Changes to an antibody Fv designed against a GlnB-like protein

The target is nitrogen fixation nifHD region GlnB-like protein 2 from Methanobacterium ivanovii.

Target sequence: MKEIIAIIRPNKINRTKEVLDALGFSSMTANAVFGRGRQKAIVGEVTFAIQNKDLREEEGSMRYIPKRMISLVVPDEDASLVVESIMKVNKTGQIGDGKIFVCPIEDAVRVRTKESGEDAIL

Starting Fv, numbered sequentially along each chain: VH: QVQLQQWGAGLLKPSETLSLTCAVYGGSFTYYWYSWIRQPPGKGLEWIGEINHSGNTNYNPSLKSRVTMSVDTSKNQFSLKVSSVTAADTAVYFCARQPAPHVLPFVWGKGTTVTVSS VL: QSVLTQPPSASGTPGQRVSISCSGSSSNIGRNAVWWYQQLPGTAPKLLIFVNDLRPSGVPDRFSGSKSGTSASLAISGLRSEDEADYYCAAFDDSLNMHVFGTGTKVTVL

Co-folded model of the target and the binder:
């Protein structure tokens, strides 16, 4: 079993969820998180009241950028399909496209039925 | 790489029962759904049904009364039976694998030609 | 009866773009993802496009899919002789509670 953890752009979350759902991976967790990476906060893209050019020219602070985290557990053979599908939806070629972690899961247990292993994640 | 190998009787008389088997190699049998799809000569594809390793099934409603699918988890195999065949059941029959119910297949078998003689 | 309608044929010369339509309804394409298969003569279908517009690994990027409303389209850019095949769209139909395949399109490379 593999846990797939994707940290992706907020505006990509719904399309990513739709694709995973269409593939039958509807048992996922999604949370609002903040990521720190090479993507800088771009103050100058806000058109509503920022008139201080110095904020735009300043070396971007190492601030946390809003992201979404999706987590799901899948059979080993589905891990590549899930990773590829998330990548195909989220890739723009720009800094901030996100990251996908593929983590081995030793066991899973369904509380209601005591099913274990891959039976528990169906 | 997962592979599907299929076999069964290729020539039947009317009223006989069609019986086909598909084996899964190079991949897990459990946690997936398996379909049978057929293609009459020179015609398009028709979905017959799907089954999982626990024996749960969904069938094409127009075929449901004549179709039975089953699994043998000890052999990593699933099977199709179509009762009371006629010339209209002449087709190439494909087995296939998909990650979930209601999801279309990602992997296909090579097909088995079944002819129902008159 | 087929619930997904495709043109019976399409043709082009090498290097051209060919588009194949797939017309469905609100119970299938309108609600559910579209899949596309290529079938070379005498072979099993091969997945070309999944979930409207995604390509499996190994499928060239000259194949592209789209969906709008109750219709879908497959486009083949830079047409090659090896693209001569039958092409099928597919989707789940909520009303019929079954998978449905399109009528198929034979692509000819002239």
């Amino acid at each position: 079993m593999k846990e797939i953890i994707a940290i992706i752009r907020p505006n990509k979350i719904n399309r990513t969820k739709e694709v995973l759902d269409a593939l039958g991976f509807s048992s996922m967790t999604a949370n609002a998180v903040f990521g720190r990476g090479r993507q800088k906060a771009i103050v100058g893209e806000v058109t509503f009241a920022i008139q201080n050019k110095d904020l735009r020219e300043e070396e971007g602070s190492m601030r946390y950028i809003p992201k979404r985290m999706i987590s799901l557990v899948v059979p080993d053979e589905d891990a590549s399909l899930v990773v590829e599908s998330i990548m195909k939806v989220n890739k723009t070629g720009q800094i901030g496209d996100g990251k996908i972690f593929v983590c081995p899961i030793e066991d899973a247990v369904r509380v209601r039925t005591k099913e274990s292993g891959e039976d528990a994640i169906l | 790489q997962v592979q599907l190998q299929q076999w069964g009787a290729g020539l039947l008389k009317p009223s006989e029962t069609l019986s086909l088997t598909c084996a899964v190699y190079g991949g897990s049998f459990t946690y997936y759904w398996y379909s049978w799809i057929r293609q009459p000569p020179g015609k398009g594809l028709e979905w017959i049904g799907e089954i999982n390793h626990s024996g749960n099934t969904n069938y094409n409603p127009s075929l449901k009364s004549r179709v039975t699918m089953s699994v043998d988890t000890s052999k990593n195999q699933f099977s199709l039976k179509v009762s009371s065949v006629t010339a209209a059941d002449t087709a190439v029959y494909f087995c296939a694998r998909q990650p979930a119910p209601h999801v279309l297949p990602f992997v296909w078998g090579k097909g088995t030609t079944v002819t129902v003689s008159s | 009866q087929s619930v997904l309608t495709q043109p019976p044929s399409a043709s082009g010369t090498p290097g051209q773009r060919v588009s194949i339509s797939c017309s469905g309804s609100s119970s299938n394409i309108g609600r559910n993802a579209v899949w596309w298969y290529q079938q070379l003569p005498g072979t099993a279908p091969k997945l070309l496009i999944f979930v409207n517009d995604l390509r499996p690994s190994g499928v060239p990027d000259r194949f592209s899919g789209s969906k709008s409303g109750t219709s879908a389209s497959l486009a083949i850019s830079g047409l090659r002789s090896e693209d001569e095949a039958d092409y099928y769209c597919a989707a789940f139909d909520d009303s019929l509670n079954m998978h449905v395949f399109g009528t198929g399109t034979k692509v000819t490379v002239l």

All structures and outcomes here are computed predictions, and none has been tested experimentally.

The first step, light-chain R55D in CDR-L2, leaves computed binding about the same and is not kept. Both residues form a backbone hydrogen bond with target K88, and aspartate adds a salt bridge to it. Heavy-chain Y31 also gains hydrogen bonds to target K40 and D119, yet these extra polar contacts bring no clear benefit.

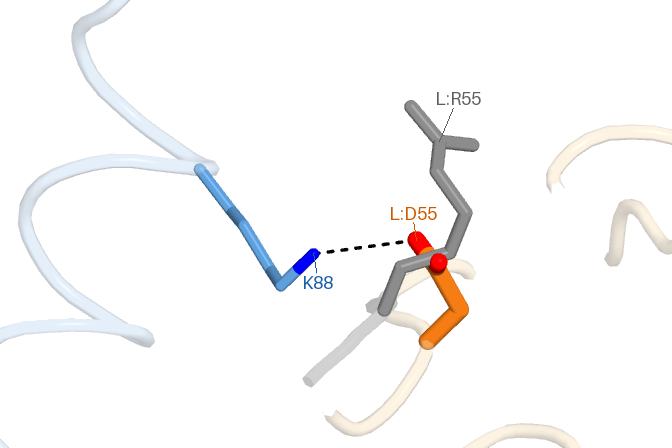
Light-chain R55D beside target K88, with the old side chain in gray, the new one in orange and the target in blue. Each close-up shows one of several predicted models, with close polar atoms joined by dashes; the text counts only contacts that most of the models share.

With heavy-chain T30S/P105Y, the design ranks higher and becomes the best design so far. In CDR-H3, P105 has no lasting contact with the target, whereas tyrosine lies against target L23 and L81, both in helices. Position 30 in CDR-H1 only grazes the target before and after. Covering the leucines with a large ring is the likelier source of the gain, although the two changes are not separated.

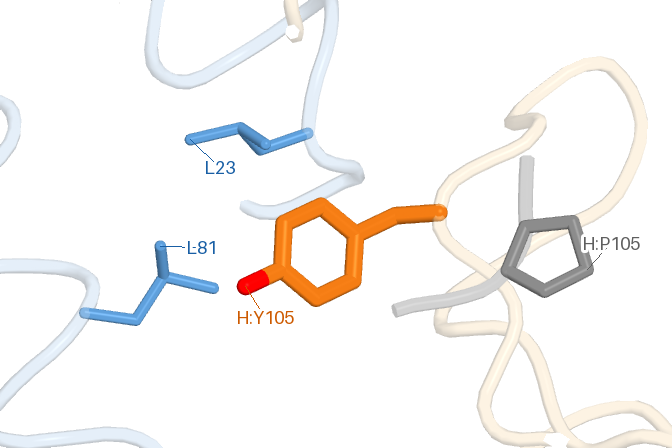
Heavy-chain P105Y with target L23 and L81.

Heavy-chain S30I with light-chain D94S makes little difference to the ranking, and neither is retained. Isoleucine, like serine, only brushes target D119 and L122, now along with E118. Light-chain position 94 in CDR-L3 engages the target in neither form.

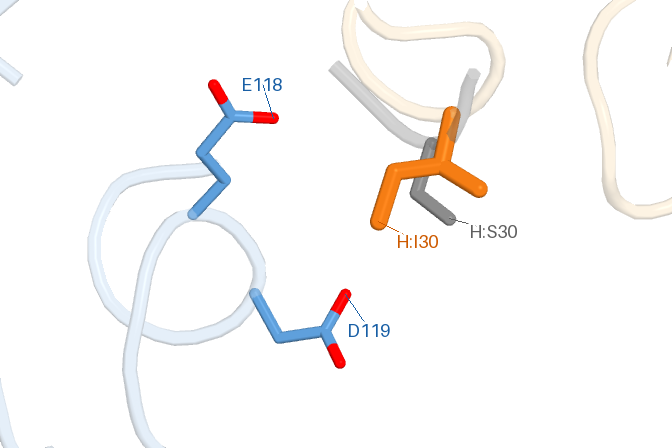
Heavy-chain S30I near target E118 and D119.

After light-chain R55Q, computed binding is essentially level, so arginine stays. Glutamine preserves the backbone hydrogen bond to target K88, as aspartate does, which suggests that the side chain here matters little.

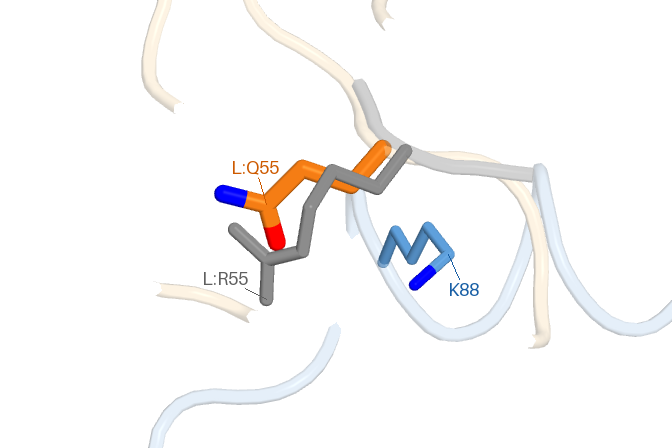
Light-chain R55Q next to target K88.

Heavy-chain Y105E with light-chain L54T ranks far lower and is discarded. No reliable bound arrangement is predicted, so the new contacts are unknown. The step removes both the tyrosine covering target L23 and L81 and the CDR-L2 leucine resting on target V19 and K88. A carboxylate would plausibly be costly to bury against leucines, but the shorter, more polar threonine may share the blame.

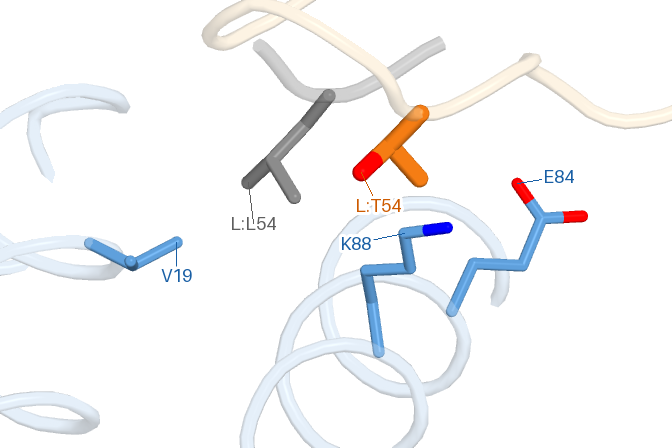
Light-chain L54T with target V19, E84 and K88.

Combining heavy-chain G27K/Y105R with light-chain F50H/P56E gives about the same rank, and the best design so far stands. Heavy-chain R105 keeps contact with target L81 but not L23, while light-chain H50, in the framework, keeps L23 but not L81. Arginine's long aliphatic stem may partly substitute for the ring. Heavy-chain K27 only skims the target and light-chain E56 makes no steady contact. The salt bridge from light-chain D53 to target R15 disappears.

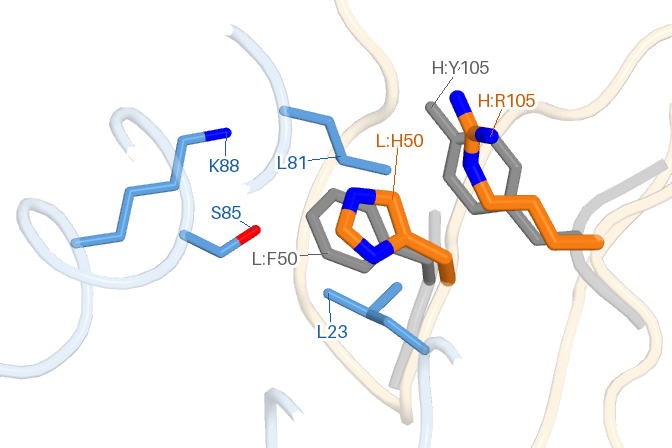
Light-chain F50H and heavy-chain Y105R with target L23, L81, S85 and K88.

Heavy-chain Y105F leaves computed binding roughly unchanged, and tyrosine is retained. Phenylalanine covers the same target residues, L23 and L81, implying that the nonpolar ring does the work and the hydroxyl is dispensable.

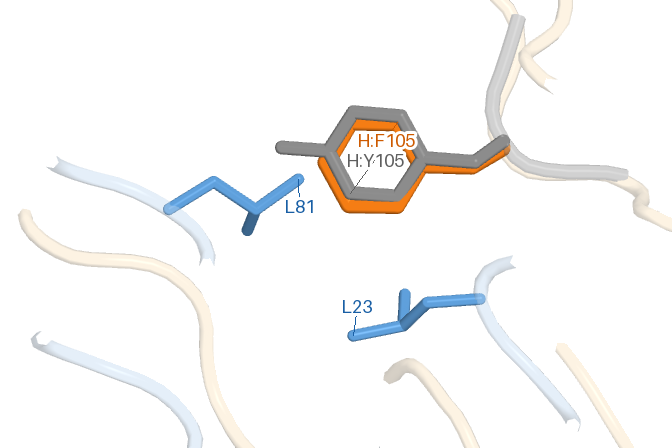
Heavy-chain Y105F against target L23 and L81.

With heavy-chain P99L, computed binding goes up, giving a new best design so far. Proline at this CDR-H3 position scarcely reaches target L23 and G24. Leucine settles against target L23, F25 and L81, and heavy-chain S28 regains a backbone hydrogen bond to target E77. As the only change, P99L earns the credit, probably by filling out the hydrophobic patch that heavy-chain Y105 already touches, though freeing the backbone from proline could also help.

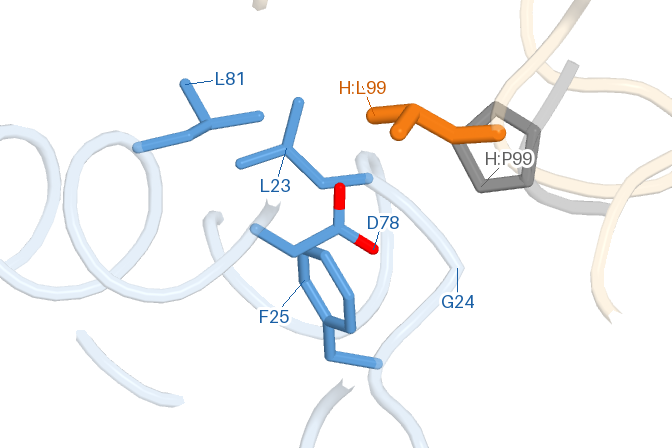
Heavy-chain P99L among target L23, G24, F25, D78 and L81.

Heavy-chain Y105V probably ranks lower and is not adopted. Valine loses the contact with target L81 and only grazes L23. Hydrophobic character alone seems insufficient here, since this short, branched side chain lacks the reach of tyrosine, phenylalanine or arginine.

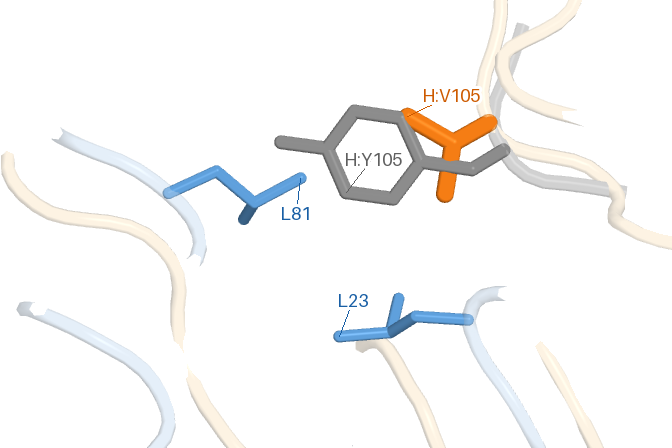
Heavy-chain Y105V facing target L23 and L81.

Heavy-chain R97H/V103L sends computed binding sharply down and is dropped. In the best design so far, these CDR-H3 residues supply a salt bridge to target E77 and a nonpolar contact with target L23, respectively. The variant cannot be placed on the target with confidence. Histidine, shorter and mostly uncharged, would be a poor partner for E77, and leucine might crowd L23, but the step cannot distinguish these explanations.

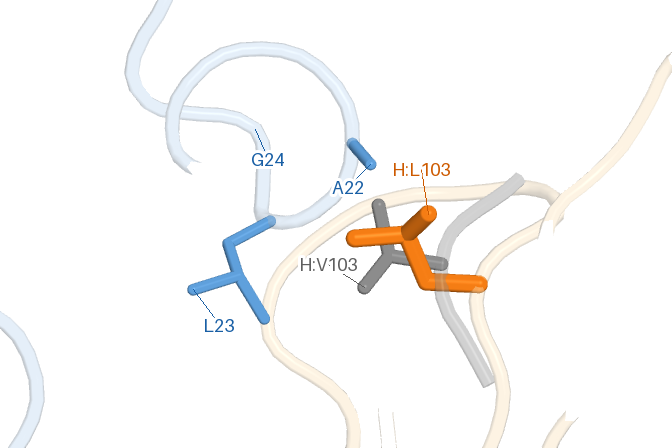
Heavy-chain V103L near target A22, L23 and G24.

The design carrying heavy-chain S30I/Y105P/F106M and light-chain H99N ranks lower and is set aside. Proline gives up the tyrosine's contacts with target L23 and L81, and light-chain W35 also loses L23. Heavy-chain M106 picks up L81, apparently without making up the difference. Heavy-chain I30 stays peripheral and light-chain position 99 has no stable contact either way, so losing the tyrosine is the most plausible cause.

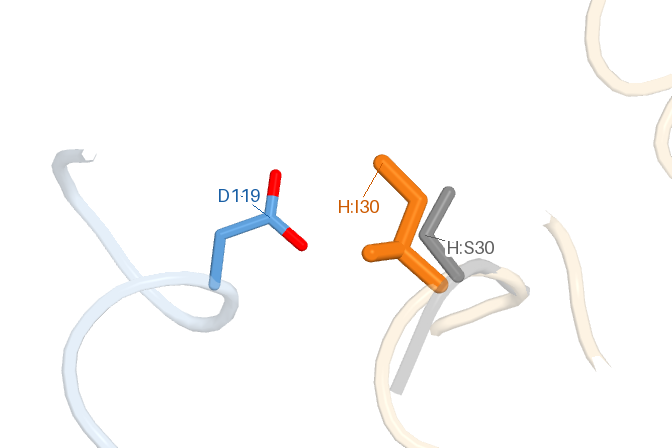
Heavy-chain S30I beside target D119.

For heavy-chain W33Y/N56S/L99P/Y105A, computed binding goes down a long way, and none of the changes is carried forward. Positions 33 and 56 do not engage the target before or after, though indirect effects are possible. P99 and A105 merely brush target L23, where leucine and tyrosine together cover L23, F25 and L81. Uncovering this patch probably explains the drop, which comes despite new contacts with target A22 from heavy-chain V103 and light-chain W35.

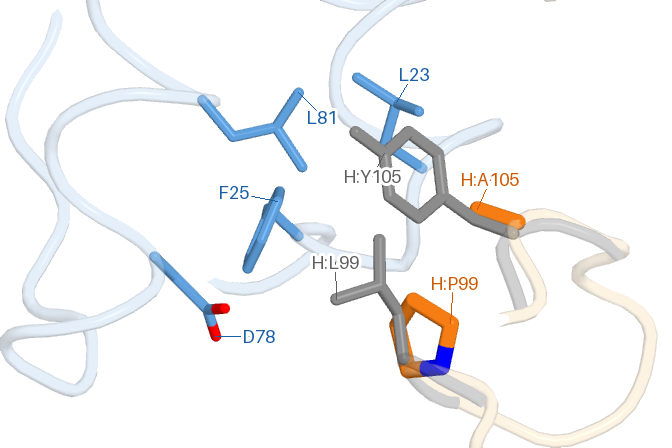
Heavy-chain L99P/Y105A with target L23, F25, D78 and L81.

Heavy-chain Y105L with light-chain R55Q ranks on a par with the best design so far and does not replace it. Leucine loses target L23 but, unlike valine, still reaches L81, while glutamine keeps the backbone hydrogen bond to target K88. This points to reaching L81 as the main job of heavy-chain position 105.

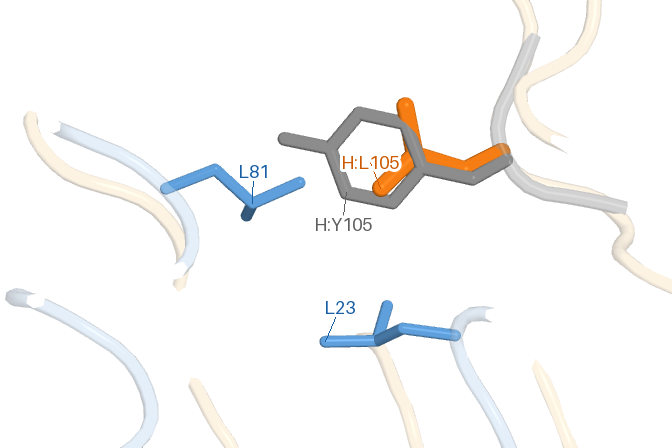
Heavy-chain Y105L with target L23 and L81.

Light-chain D53E has no appreciable effect on computed binding, and aspartate remains. Either acid in this CDR-L2 position forms a salt bridge with target R15, so the extra methylene appears to be accommodated without adding anything.

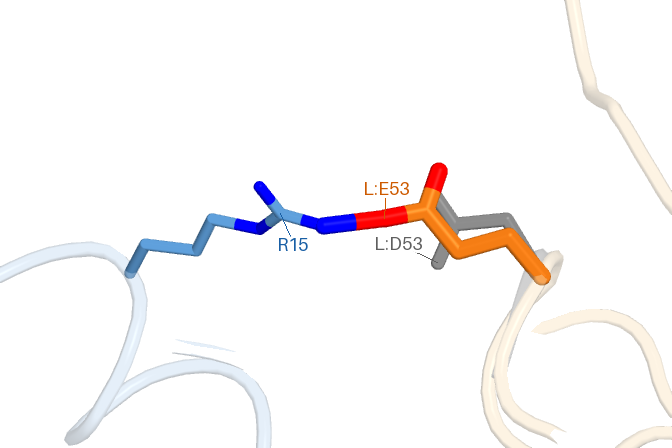
Light-chain D53E opposite target R15.

Under light-chain L54K the ranking holds steady, and the change is not kept. Lysine maintains leucine's contact with target V19, presumably through its aliphatic portion, and also lies against target K88. Among other shifts, light-chain D53 loses its salt bridge to target R15, again without a net cost, suggesting that this pairing is not essential.

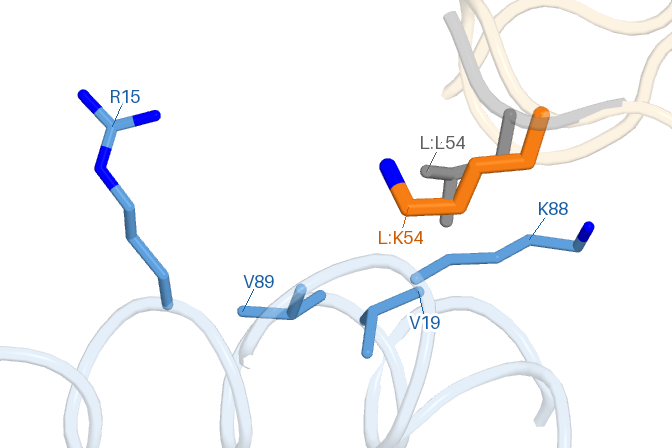
Light-chain L54K among target R15, V19, K88 and V89.

Heavy-chain Y32H/Y34W/L104M with light-chain A33P ranks slightly higher and becomes the best design so far. In CDR-H1, H32 still rests on target E77 and hydrogen bonds to D78, while light-chain P33 in CDR-L1 turns a glancing contact with target A22 into a close one. Heavy-chain S28 gains contact with target P75 and a hydrogen bond to E77, and heavy-chain S30 now hydrogen bonds to target D119. Heavy-chain W34 and M104 make no lasting target contact. The small gain may reflect better seating of the loops, but cannot be assigned to any one change.

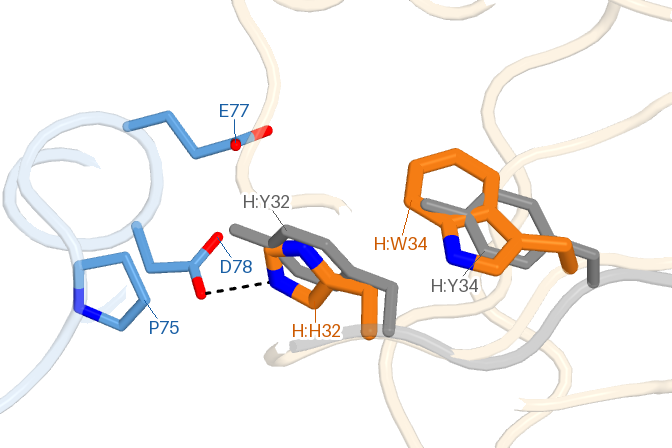
Heavy-chain Y32H/Y34W with target P75, E77 and D78.

With heavy-chain Y31F/H32K and light-chain L54M/R55Q, computed binding goes down slightly, and the set is not retained. Heavy-chain F31 keeps the tyrosine's contacts with target P75, I121 and L122, and heavy-chain K32 forms salt bridges with target E77 and D78. Light-chain M54 extends from target V19 to S85 and K88, and light-chain Q55 keeps its backbone hydrogen bond. However, heavy-chain S28 and S30 lose the contacts they have just gained, which may outweigh the added charge pairing.

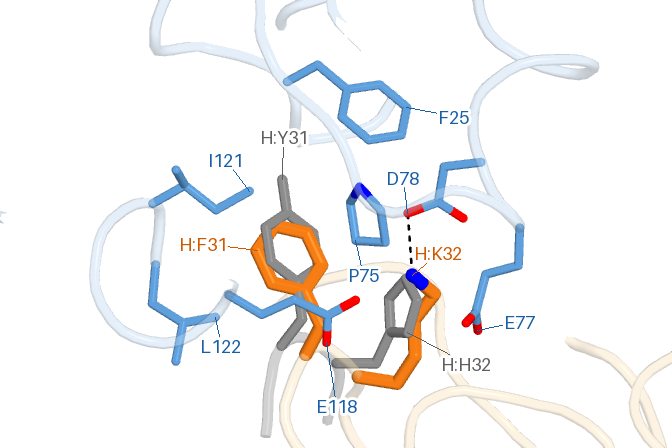
Heavy-chain Y31F/H32K with target P75, E77, D78, I121, L122 and nearby residues.

The best design overall carries heavy-chain T30S/Y32H/Y34W/P99L/L104M/P105Y and light-chain A33P. It ranks far higher than the starting Fv, and its interface is predicted with confidence.

Final Fv: VH: QVQLQQWGAGLLKPSETLSLTCAVYGGSFSYHWWSWIRQPPGKGLEWIGEINHSGNTNYNPSLKSRVTMSVDTSKNQFSLKVSSVTAADTAVYFCARQLAPHVMYFVWGKGTTVTVSS VL: QSVLTQPPSASGTPGQRVSISCSGSSSNIGRNPVWWYQQLPGTAPKLLIFVNDLRPSGVPDRFSGSKSGTSASLAISGLRSEDEADYYCAAFDDSLNMHVFGTGTKVTVL

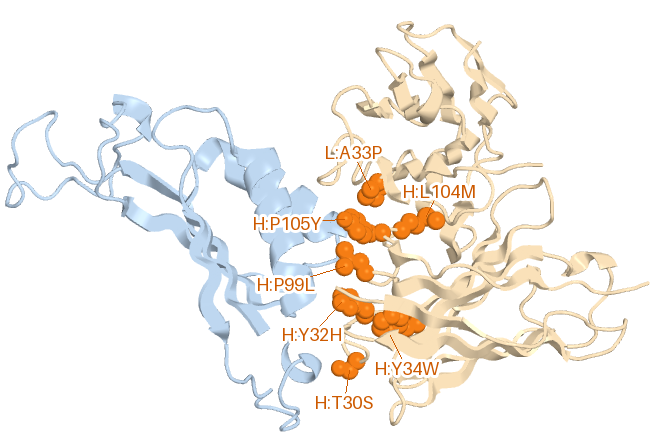
The whole final complex, with the target in pale blue, the binder in pale orange and side chains that differ from the start as orange spheres.

Above all, the predictions favor covering the hydrophobic patch at target L23, F25 and L81 from CDR-H3. Heavy-chain position 99 does better with leucine than proline, and position 105 suits a side chain with enough nonpolar length to reach L81. Tyrosine and phenylalanine serve equally, and leucine and arginine are tolerated in the combinations tried. Heavy-chain V103 and light-chain P33, W35, F50 and V51 complete the nonpolar cover around target A22 and L23. At the acidic target pair E77 and D78, the favored design uses salt bridges from heavy-chain R97 and hydrogen bonds from heavy-chain S28 and H32, while the ring of heavy-chain Y31 lies on target P75, I121 and L122.

The predictions argue against short side chains or glutamate at heavy-chain 105, and against heavy-chain R97H/V103L, although most of this evidence comes from combined changes. CDR-L2, facing target R15, V19, E84 and K88, accepts several single changes without benefit. Neither light-chain R55D nor the step containing heavy-chain H32K turns new salt bridges into a higher rank, and the clearest gains in computed binding accompany fuller nonpolar contact with the target's leucines.